# Editing a minibinder against a MafI family immunity protein

The target is a MafI family immunity protein from Propionibacteriales, possibly just one domain of it.

Target sequence: MDLTSYEEIAGQLHGLLIRLDDRLPGKDITLIAEFIDANELGLALEQMADVLSEDEQPLAPDERADMLALVERMQMGNRVAGALRYCPPK

Starting minibinder: MPFYGNEAFVELVEGNNNIPFTLDDLAEAKEIVAAEIASLEARVEELGGGEEAEALKEETHELIVLYLRLRKQQLHKERKQRKEEERRRQQ

The two are predicted to dock like this:
């Protein structure tokens, strides 16, 4: 992944952390941010989705769409989309 | 220091491990990995650059990812235990 793509995806993930702050525990926010800093953008998105799914947190349509767009951009498998199915609409 | 074996440790990192690890096991593993990271970072600083320093930076990065995966497992297990306790207290 080139530097420009990394910076854009990292920025989008940081933006999601801010938008989801009320729905993610602080320790998980810290872990997700540390994955981003370690250039493990896929693991960061997976952790975000897993935690939201486990707690069945609601997602607005734009939040869901933005996470799924990152799945497509990073060419990830079905794990995140599968997890987000447990998140009700907001 | 107890060894988990290479295969068991790799399976823990990849999340395919059928062998249960306690929170104490995870805390111990995190301490071991953190100590190795600190050792490698000190060595990289000592070297100041070059091929050896870059190789150690790569190894350090891999250990940082391992540490974060252990923390992920720890948070998952803590969450599961907390929910189990709440369920029991509500019966």
């Amino acid at each position: 992944m080139d530097l420009t793509s990394y910076e854009e995806i990292a920025g989008q993930l940081h933006g999601l952390l801010i938008r989801l702050d009320d729905r993610l525990p602080g320790k998980d926010i810290t872990l997700i941010a540390e994955f981003i800093d370690a250039n493990e953008l896929g693991l960061a998105l997976e952790q975000m989705a897993d935690v939201l799914s486990e707690d069945e947190q609601p997602l607005a349509p734009d939040e869901r769409a933005d996470m799924l767009a990152l799945v497509e951009r990073m060419q990830m498998g079905n794990r995140v989309a599968g997890a987000l199915r447990y998140c009700p609409p907001k | 220091m107890p060894f988990y074996g290479n295969e068991a440790f790799v399976e823990l990192v990849e999340g395919n491990n059928n062998i249960p690890f306690t929170l104490d096991d995870l805390a111990e593993a995190k301490e071991i990995v953190a100590a190795e990271i600190a050792s490698l970072e000190a060595r990289v600083e000592e070297l100041g650059g070059g091929e050896e320093a870059e190789a150690l930076k790569e190894e350090t990065h891999e250990l940082i990812v391992l540490y974060l995966r252990l923390r992920k497992q720890q948070l998952h297990k803590e969450r599961k235990q907390r929910k189990e306790e709440e369920r029991r207290r509500q019966q």

Every structure and binding outcome here is a computed prediction, not a measurement.

## Design 1: H61F/R69E/R71Q/L75V

The predicted effect of H61F/R69E/R71Q/L75V is much weaker binding. All four edits fall on the binder's third helix, which faces the target. In the starting design, H61 rests on target A38, R69 on target L43, and L75 on target K27, D28 and L31. Binder R71 touches target L31 and forms a salt bridge with target E34.

The variant has no reliable docked structure. Shortening the leucine and removing positive charge beside an acidic surface could both hurt. The starting design stays as the current lead.

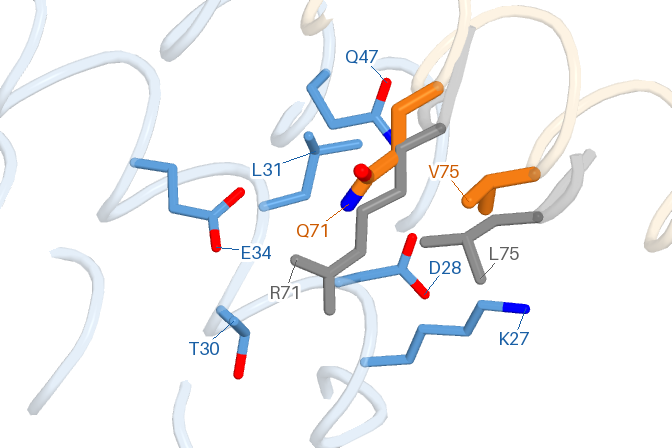
L75V and R71Q near target K27, D28, L31 and E34, with old side chains in gray, new ones in orange and target residues in blue. Dashes in these pictures mark polar contacts in a single prediction; the description keeps to bonds found in a majority of the models.

## Design 2: I64V/L68F/R79Q

For the I64V/L68F/R79Q variant, predicted binding strength drops sharply. Binder I64 has no lasting contact, but L68 nestles against target L31, E34 and F35, and binder R79 lies on target V51 while pairing with target D28 and E54. Glutamine cannot make those salt bridges, and phenylalanine may be too bulky for the leucine's place. No convincing complex emerges to tell these explanations apart.

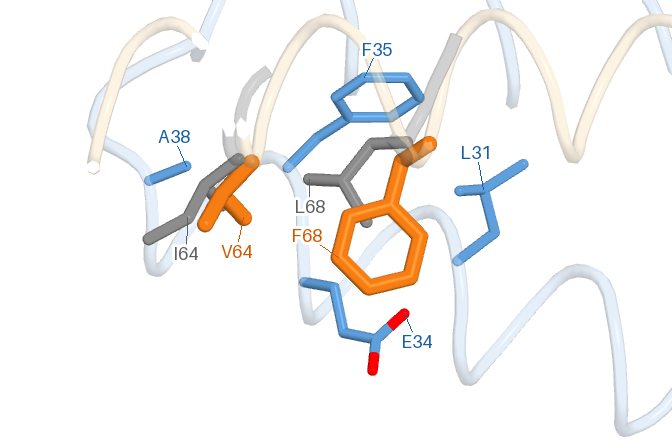
L68F and I64V near target L31, E34, F35 and A38, with the variant laid onto the earlier design's pose.

## Design 3: H61F/H76F

H61F/H76F is expected to be a looser binder than the current lead. Binder F61 sits against target A38 just as the histidine did. At binder position 76, however, the hydrogen bond to target E54 disappears and the new ring finds no steady partner. Phenylalanine has no side-chain donor to offer a carboxylate, which makes H76F the likelier culprit, though it is not tested alone.

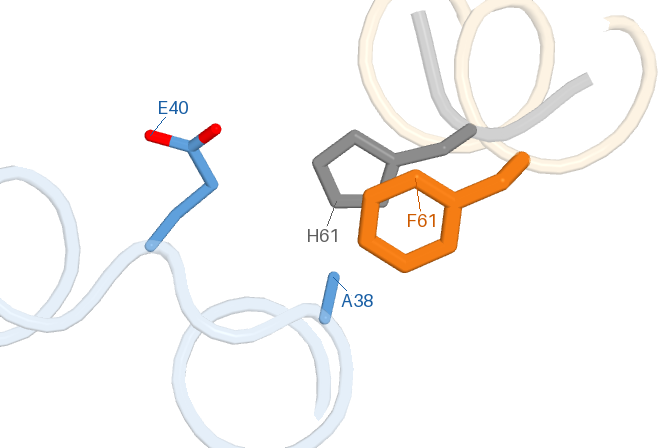
H61F beside target A38 and E40.

## Design 4: L68A/K72V

Predicted affinity for L68A/K72V shows a steep decline from the current lead, and the binder's placement becomes uncertain. Alanine removes most of the side chain that binder L68 presses against target L31 and F35. Binder K72 reaches along target L31 and Q47, ending near the like charge of the target's own R79. Valine removes that charge but also the reach, so the two edits may hollow out the middle of the interface.

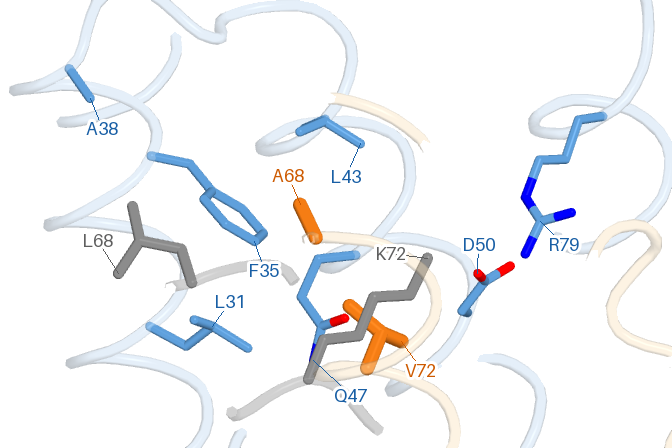
K72V and L68A among target L31, F35, L43, Q47 and R79.

## Design 5: I64Y/V65A/R71H/K72V

With I64Y/V65A/R71H/K72V, binding is expected to get far weaker. Binder V65 normally leans on E40, in a target loop, and alanine offers less surface there. Histidine is a short, mostly neutral stand-in for binder R71, while K72V again shortens the side chain facing target L31 and Q47. The tyrosine adds bulk where there was no regular contact. Without a dependable bound model, the loss cannot be assigned to any one edit.

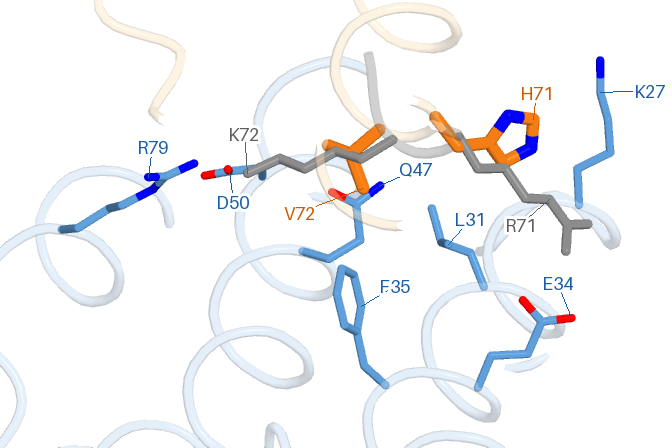
K72V and R71H near target L31, E34, F35 and Q47.

## Design 6: I64S/K72E/L75Y

The computed strength of binding shrinks greatly for I64S/K72E/L75Y, with no clear docking arrangement. A glutamate at binder position 72 might seem a good match for target R79, but the surrounding target surface also carries acidic E46 and D50. Tyrosine may crowd the spot where binder L75 meets target K27, D28 and L31, and serine at binder position 64 could make the helix less stable.

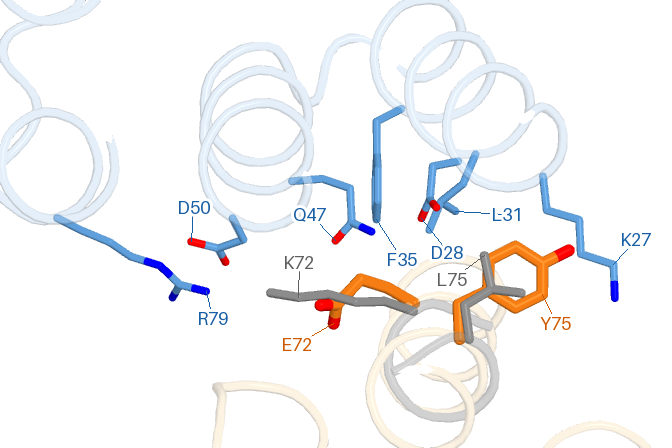
K72E and L75Y near target K27, D28, L31, D50 and R79.

## Design 7: R43K/K72R

R43K/K72R is predicted to bind more tightly than the current lead, and takes its place. Binder position 43, on the second helix, has no steady target contact with either side chain. Binder R72 keeps the lysine's contacts with target L31 and Q47 and is still close to target R79.

The contacts therefore don't explain the gain. Arginine's longer reach and broader charged tip may suit this acidic neighborhood, but that is an inference, and both edits carry forward together.

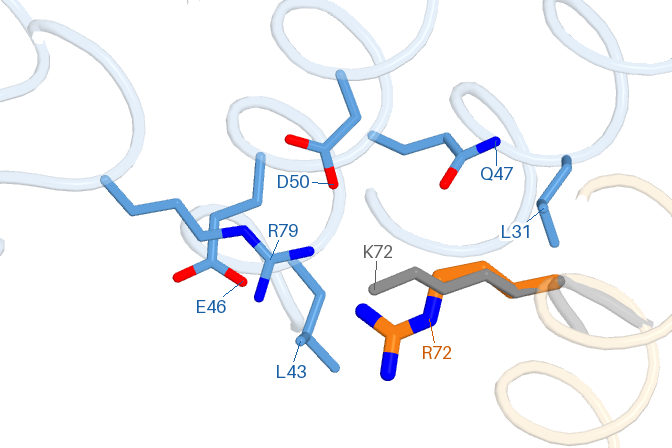
K72R among target L31, E46, Q47, D50 and R79.

## Design 8: H61V/V65N/R71K/R72Y

The affinity forecast for H61V/V65N/R71K/R72Y is a large fall from the current lead. In the lead, binder H61 and V65 touch target A38 and E40, binder R71 pairs with target E34, and binder R72 lies along target L31 and Q47. Lysine preserves the charge at 71, but tyrosine replaces a flexible cation with a rigid ring, and valine and asparagine are both modest helix formers. Any of these may contribute, as the binder no longer settles into a credible position.

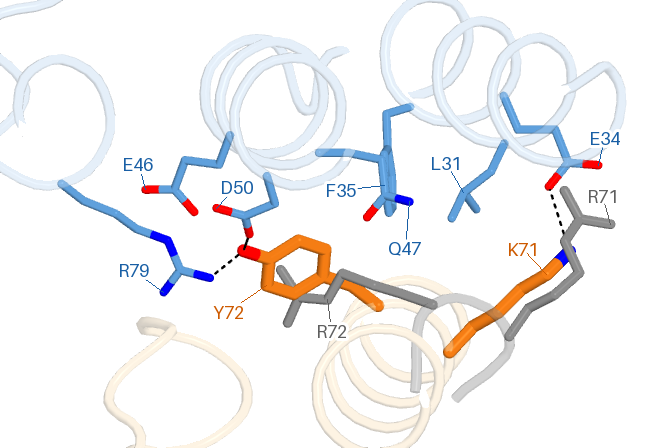
R72Y and R71K near target L31, E34, F35 and Q47.

## Design 9: L75H/R79H

The expected effect of L75H/R79H is that binding weakens severely, and the modelled complex is unreliable. One histidine puts a polar ring where binder L75 covers target L31. The other is probably too short and too weakly charged to span target D28 and E54 as binder R79 does. As in design 2, losing this arginine accompanies a large drop.

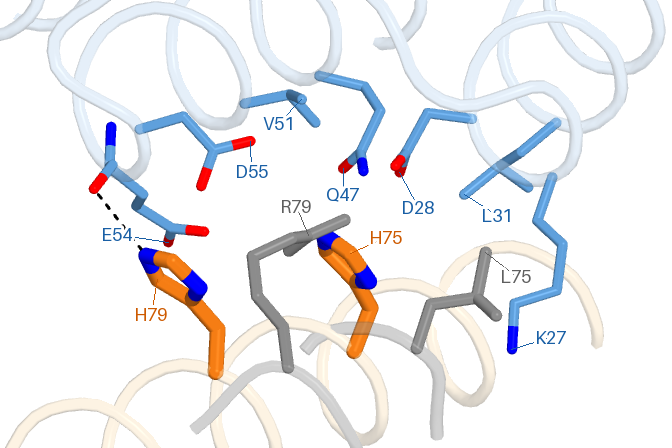
R79H and L75H near target D28, L31, V51 and E54.

## Design 10: D24S/H61S/K83R

For D24S/H61S/K83R, predicted binding strength decreases. Binder position 24 is in a loop and has no stable target contact before or after. Serine at binder position 61 loses touch with target A38. Binder K83 lies against target E54 and forms a salt bridge with target D55, whereas arginine moves that bridge to E54, already the partner of binder R79. Either the lost packing or the redirected charge could account for the decline.

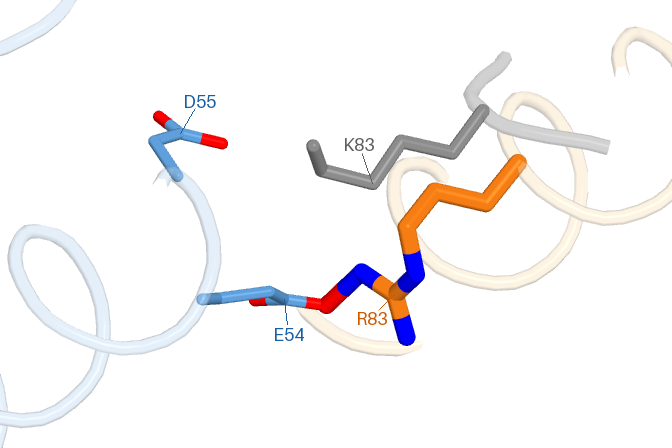
K83R beside target E54 and D55.

## Design 11: L68I/R72L

L68I/R72L is modelled as much looser than the current lead, and yields no trustworthy bound structure. Isoleucine is the same size as binder L68 but branches next to the backbone, which may spoil the fit against target L31 and F35. Leucine at binder position 72 could still offer target L31 a hydrophobic surface, but lacks arginine's length and polar tip beside target Q47. Hydrophobicity alone seems insufficient for this pair of positions.

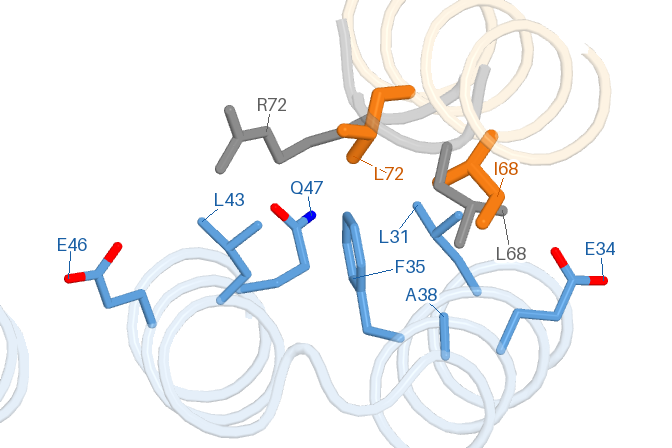
L68I and R72L near target L31, F35, L43 and Q47.

## Design 12: R69A/E78Y

Expected affinity for R69A/E78Y falls far below the current lead. Alanine removes the long side chain that binder R69 lays against target L43. Binder E78 only grazes target K27, though tyrosine gives up any charge attraction between them. These modest contacts hardly explain why the docking becomes so uncertain, and the two edits may also affect the binder's own helix.

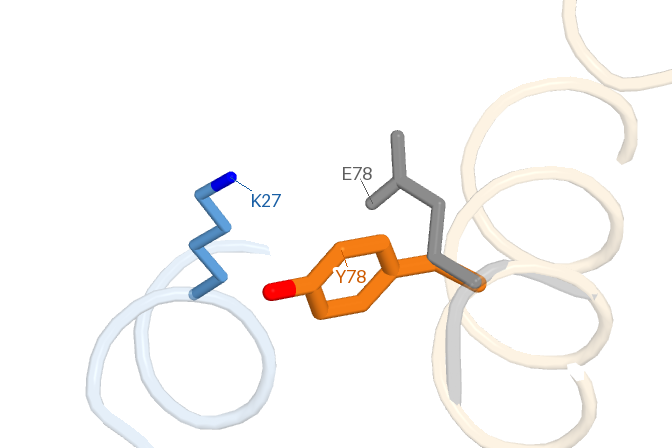
E78Y beside target K27, with the variant laid onto the earlier design's pose.

## Design 13: V65Q/R69Q/E78S

V65Q/R69Q/E78S is predicted to make binding much weaker, again without a well-defined complex. Glutamines replace the compact binder V65 against target E40 and the charged binder R69 against target L43, while serine replaces the acid near target K27. As with glutamate and alanine earlier, position 69 loses its positive charge, which may matter against this acidic target.

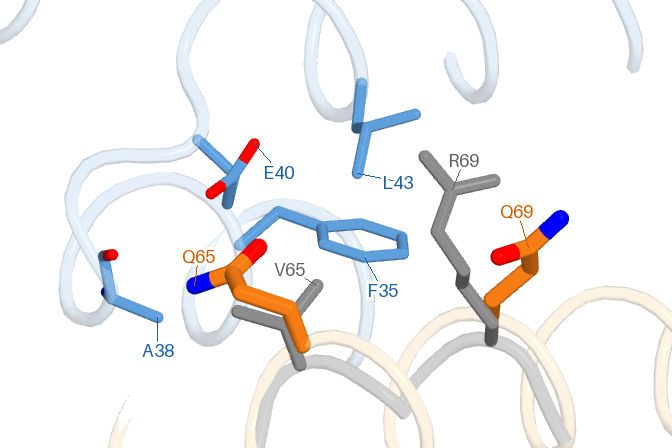
V65Q and R69Q near target F35, E40 and L43, with the variant laid onto the earlier design's pose.

## Design 14: V65H/R72E

For the V65H/R72E variant, modelled binding strength plunges, and the binder docks differently. Binder H65 leaves target E40 behind and hydrogen-bonds to target D21. Binder E72 rests on target H14, having left target L31 and Q47. Reversing the charge plausibly disfavors the original site, and the new contacts evidently do not make up for leaving it.

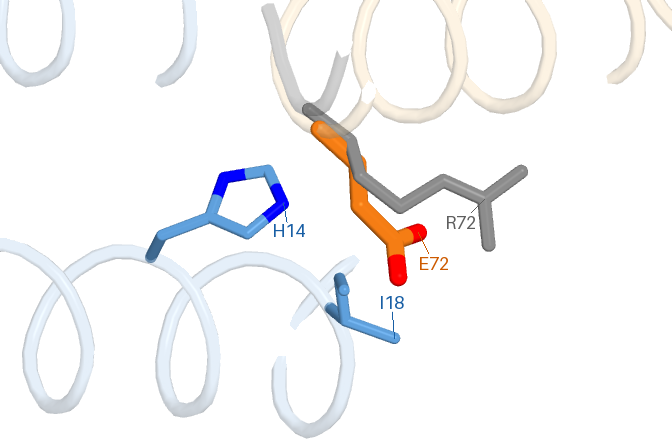
R72E near target H14 and I18, with the old binder laid onto the new pose.

## Design 15: M1N/K30Q/Q73E

M1N/K30Q/Q73E is expected to be a tighter binder than the current lead, and replaces it. The edits sit at the binder's N-terminus, on its second helix and on its third, and none has a steady target contact before or after. Elsewhere, binder R72 picks up packing against target F35. A subtle change in how the binder sits is possible, but no direct contact from the edits explains the gain. All three carry forward.

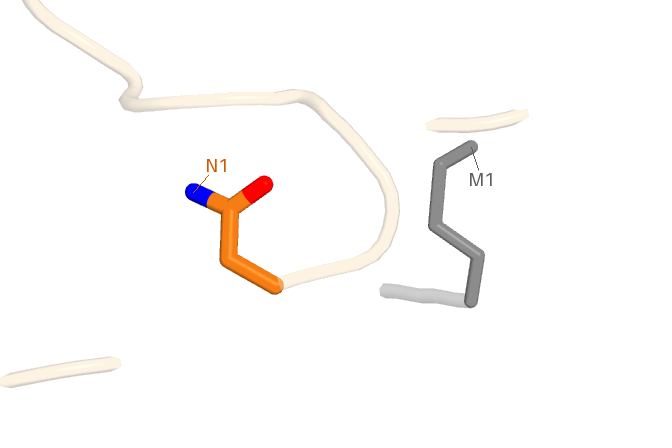
M1N, with the old binder laid onto the new pose and no target residue close enough to draw.

## Design 16: T22V/A35E/R69K/R71T

Predicted affinity for T22V/A35E/R69K/R71T improves on the current lead, and all four edits are kept. Binder positions 22 and 35, in a loop and the second helix, have no steady target contact. Binder K69 retains the positive charge but only brushes target F35 and L43, where arginine packed against L43.

By this stage binder R71 has lost its salt bridge to target E34 and merely skims target K27. Threonine instead rests against target L31. That compact contact may help, although its contribution cannot be separated from the other edits.

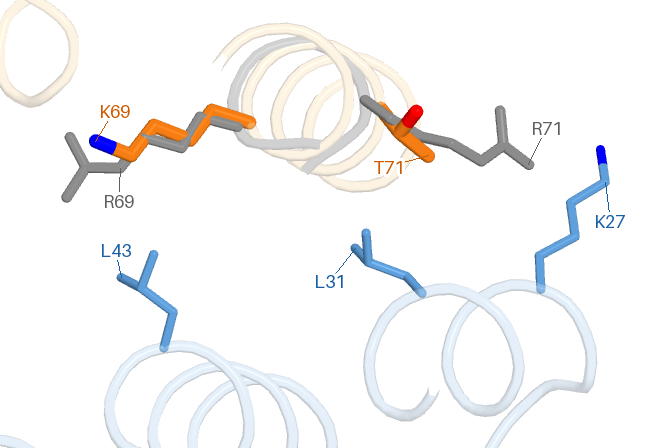
R69K and R71T near target K27, L31 and L43.

## The final design

Design 16 is the best overall, with a confidently modelled interface and far stronger predicted binding than the start. It carries M1N/T22V/K30Q/A35E/R43K/R69K/R71T/K72R/Q73E.

Final sequence: NPFYGNEAFVELVEGNNNIPFVLDDLAEAQEIVAEEIASLEAKVEELGGGEEAEALKEETHELIVLYLKLTREQLHKERKQRKEEERRRQQ

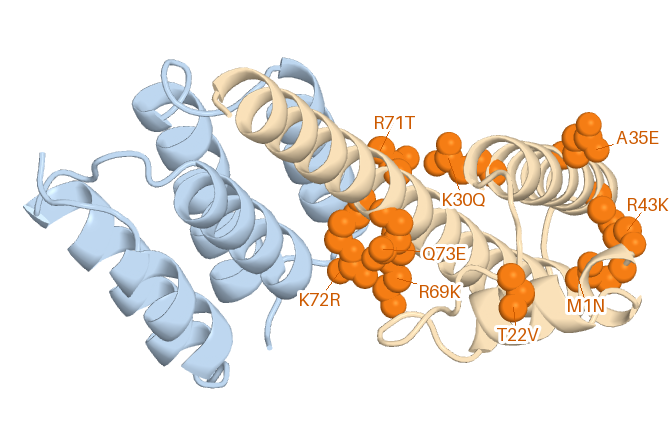
The whole final complex, with the target in pale blue, the binder in pale orange and side chains that differ from the start as orange spheres.

## What this target wants

The predictions favor a helix that surrounds target L31 with binder L68, T71, R72 and L75. Leucine is the preferred fit at 68, where it also meets target E34 and F35, and at 75, beside target K27 and D28. Position 72 appears to want a long, positive side chain reaching target Q47, with arginine in the best designs. Position 71 can do without a salt bridge, since threonine serves well there.

At one end of this patch, the models favor enough bulk at binder position 61 to touch target A38, a compact valine at 65 against target E40, and arginine or lysine at 69. At the other, they favor polar partners for the target's acids: binder H76 hydrogen-bonding to target E54, binder R79 bridging target D28 and E54, and binder K83 pairing with target D55 and the backbone of E54.

They argue against reshaping either leucine, removing the positive charge at binder positions 69, 72 or 79, or giving up the hydrogen-bond donor at 76. Every design changed several residues at once, so these preferences are inferred from combinations, and some of the predicted gain comes with edits that have no steady contact with the target.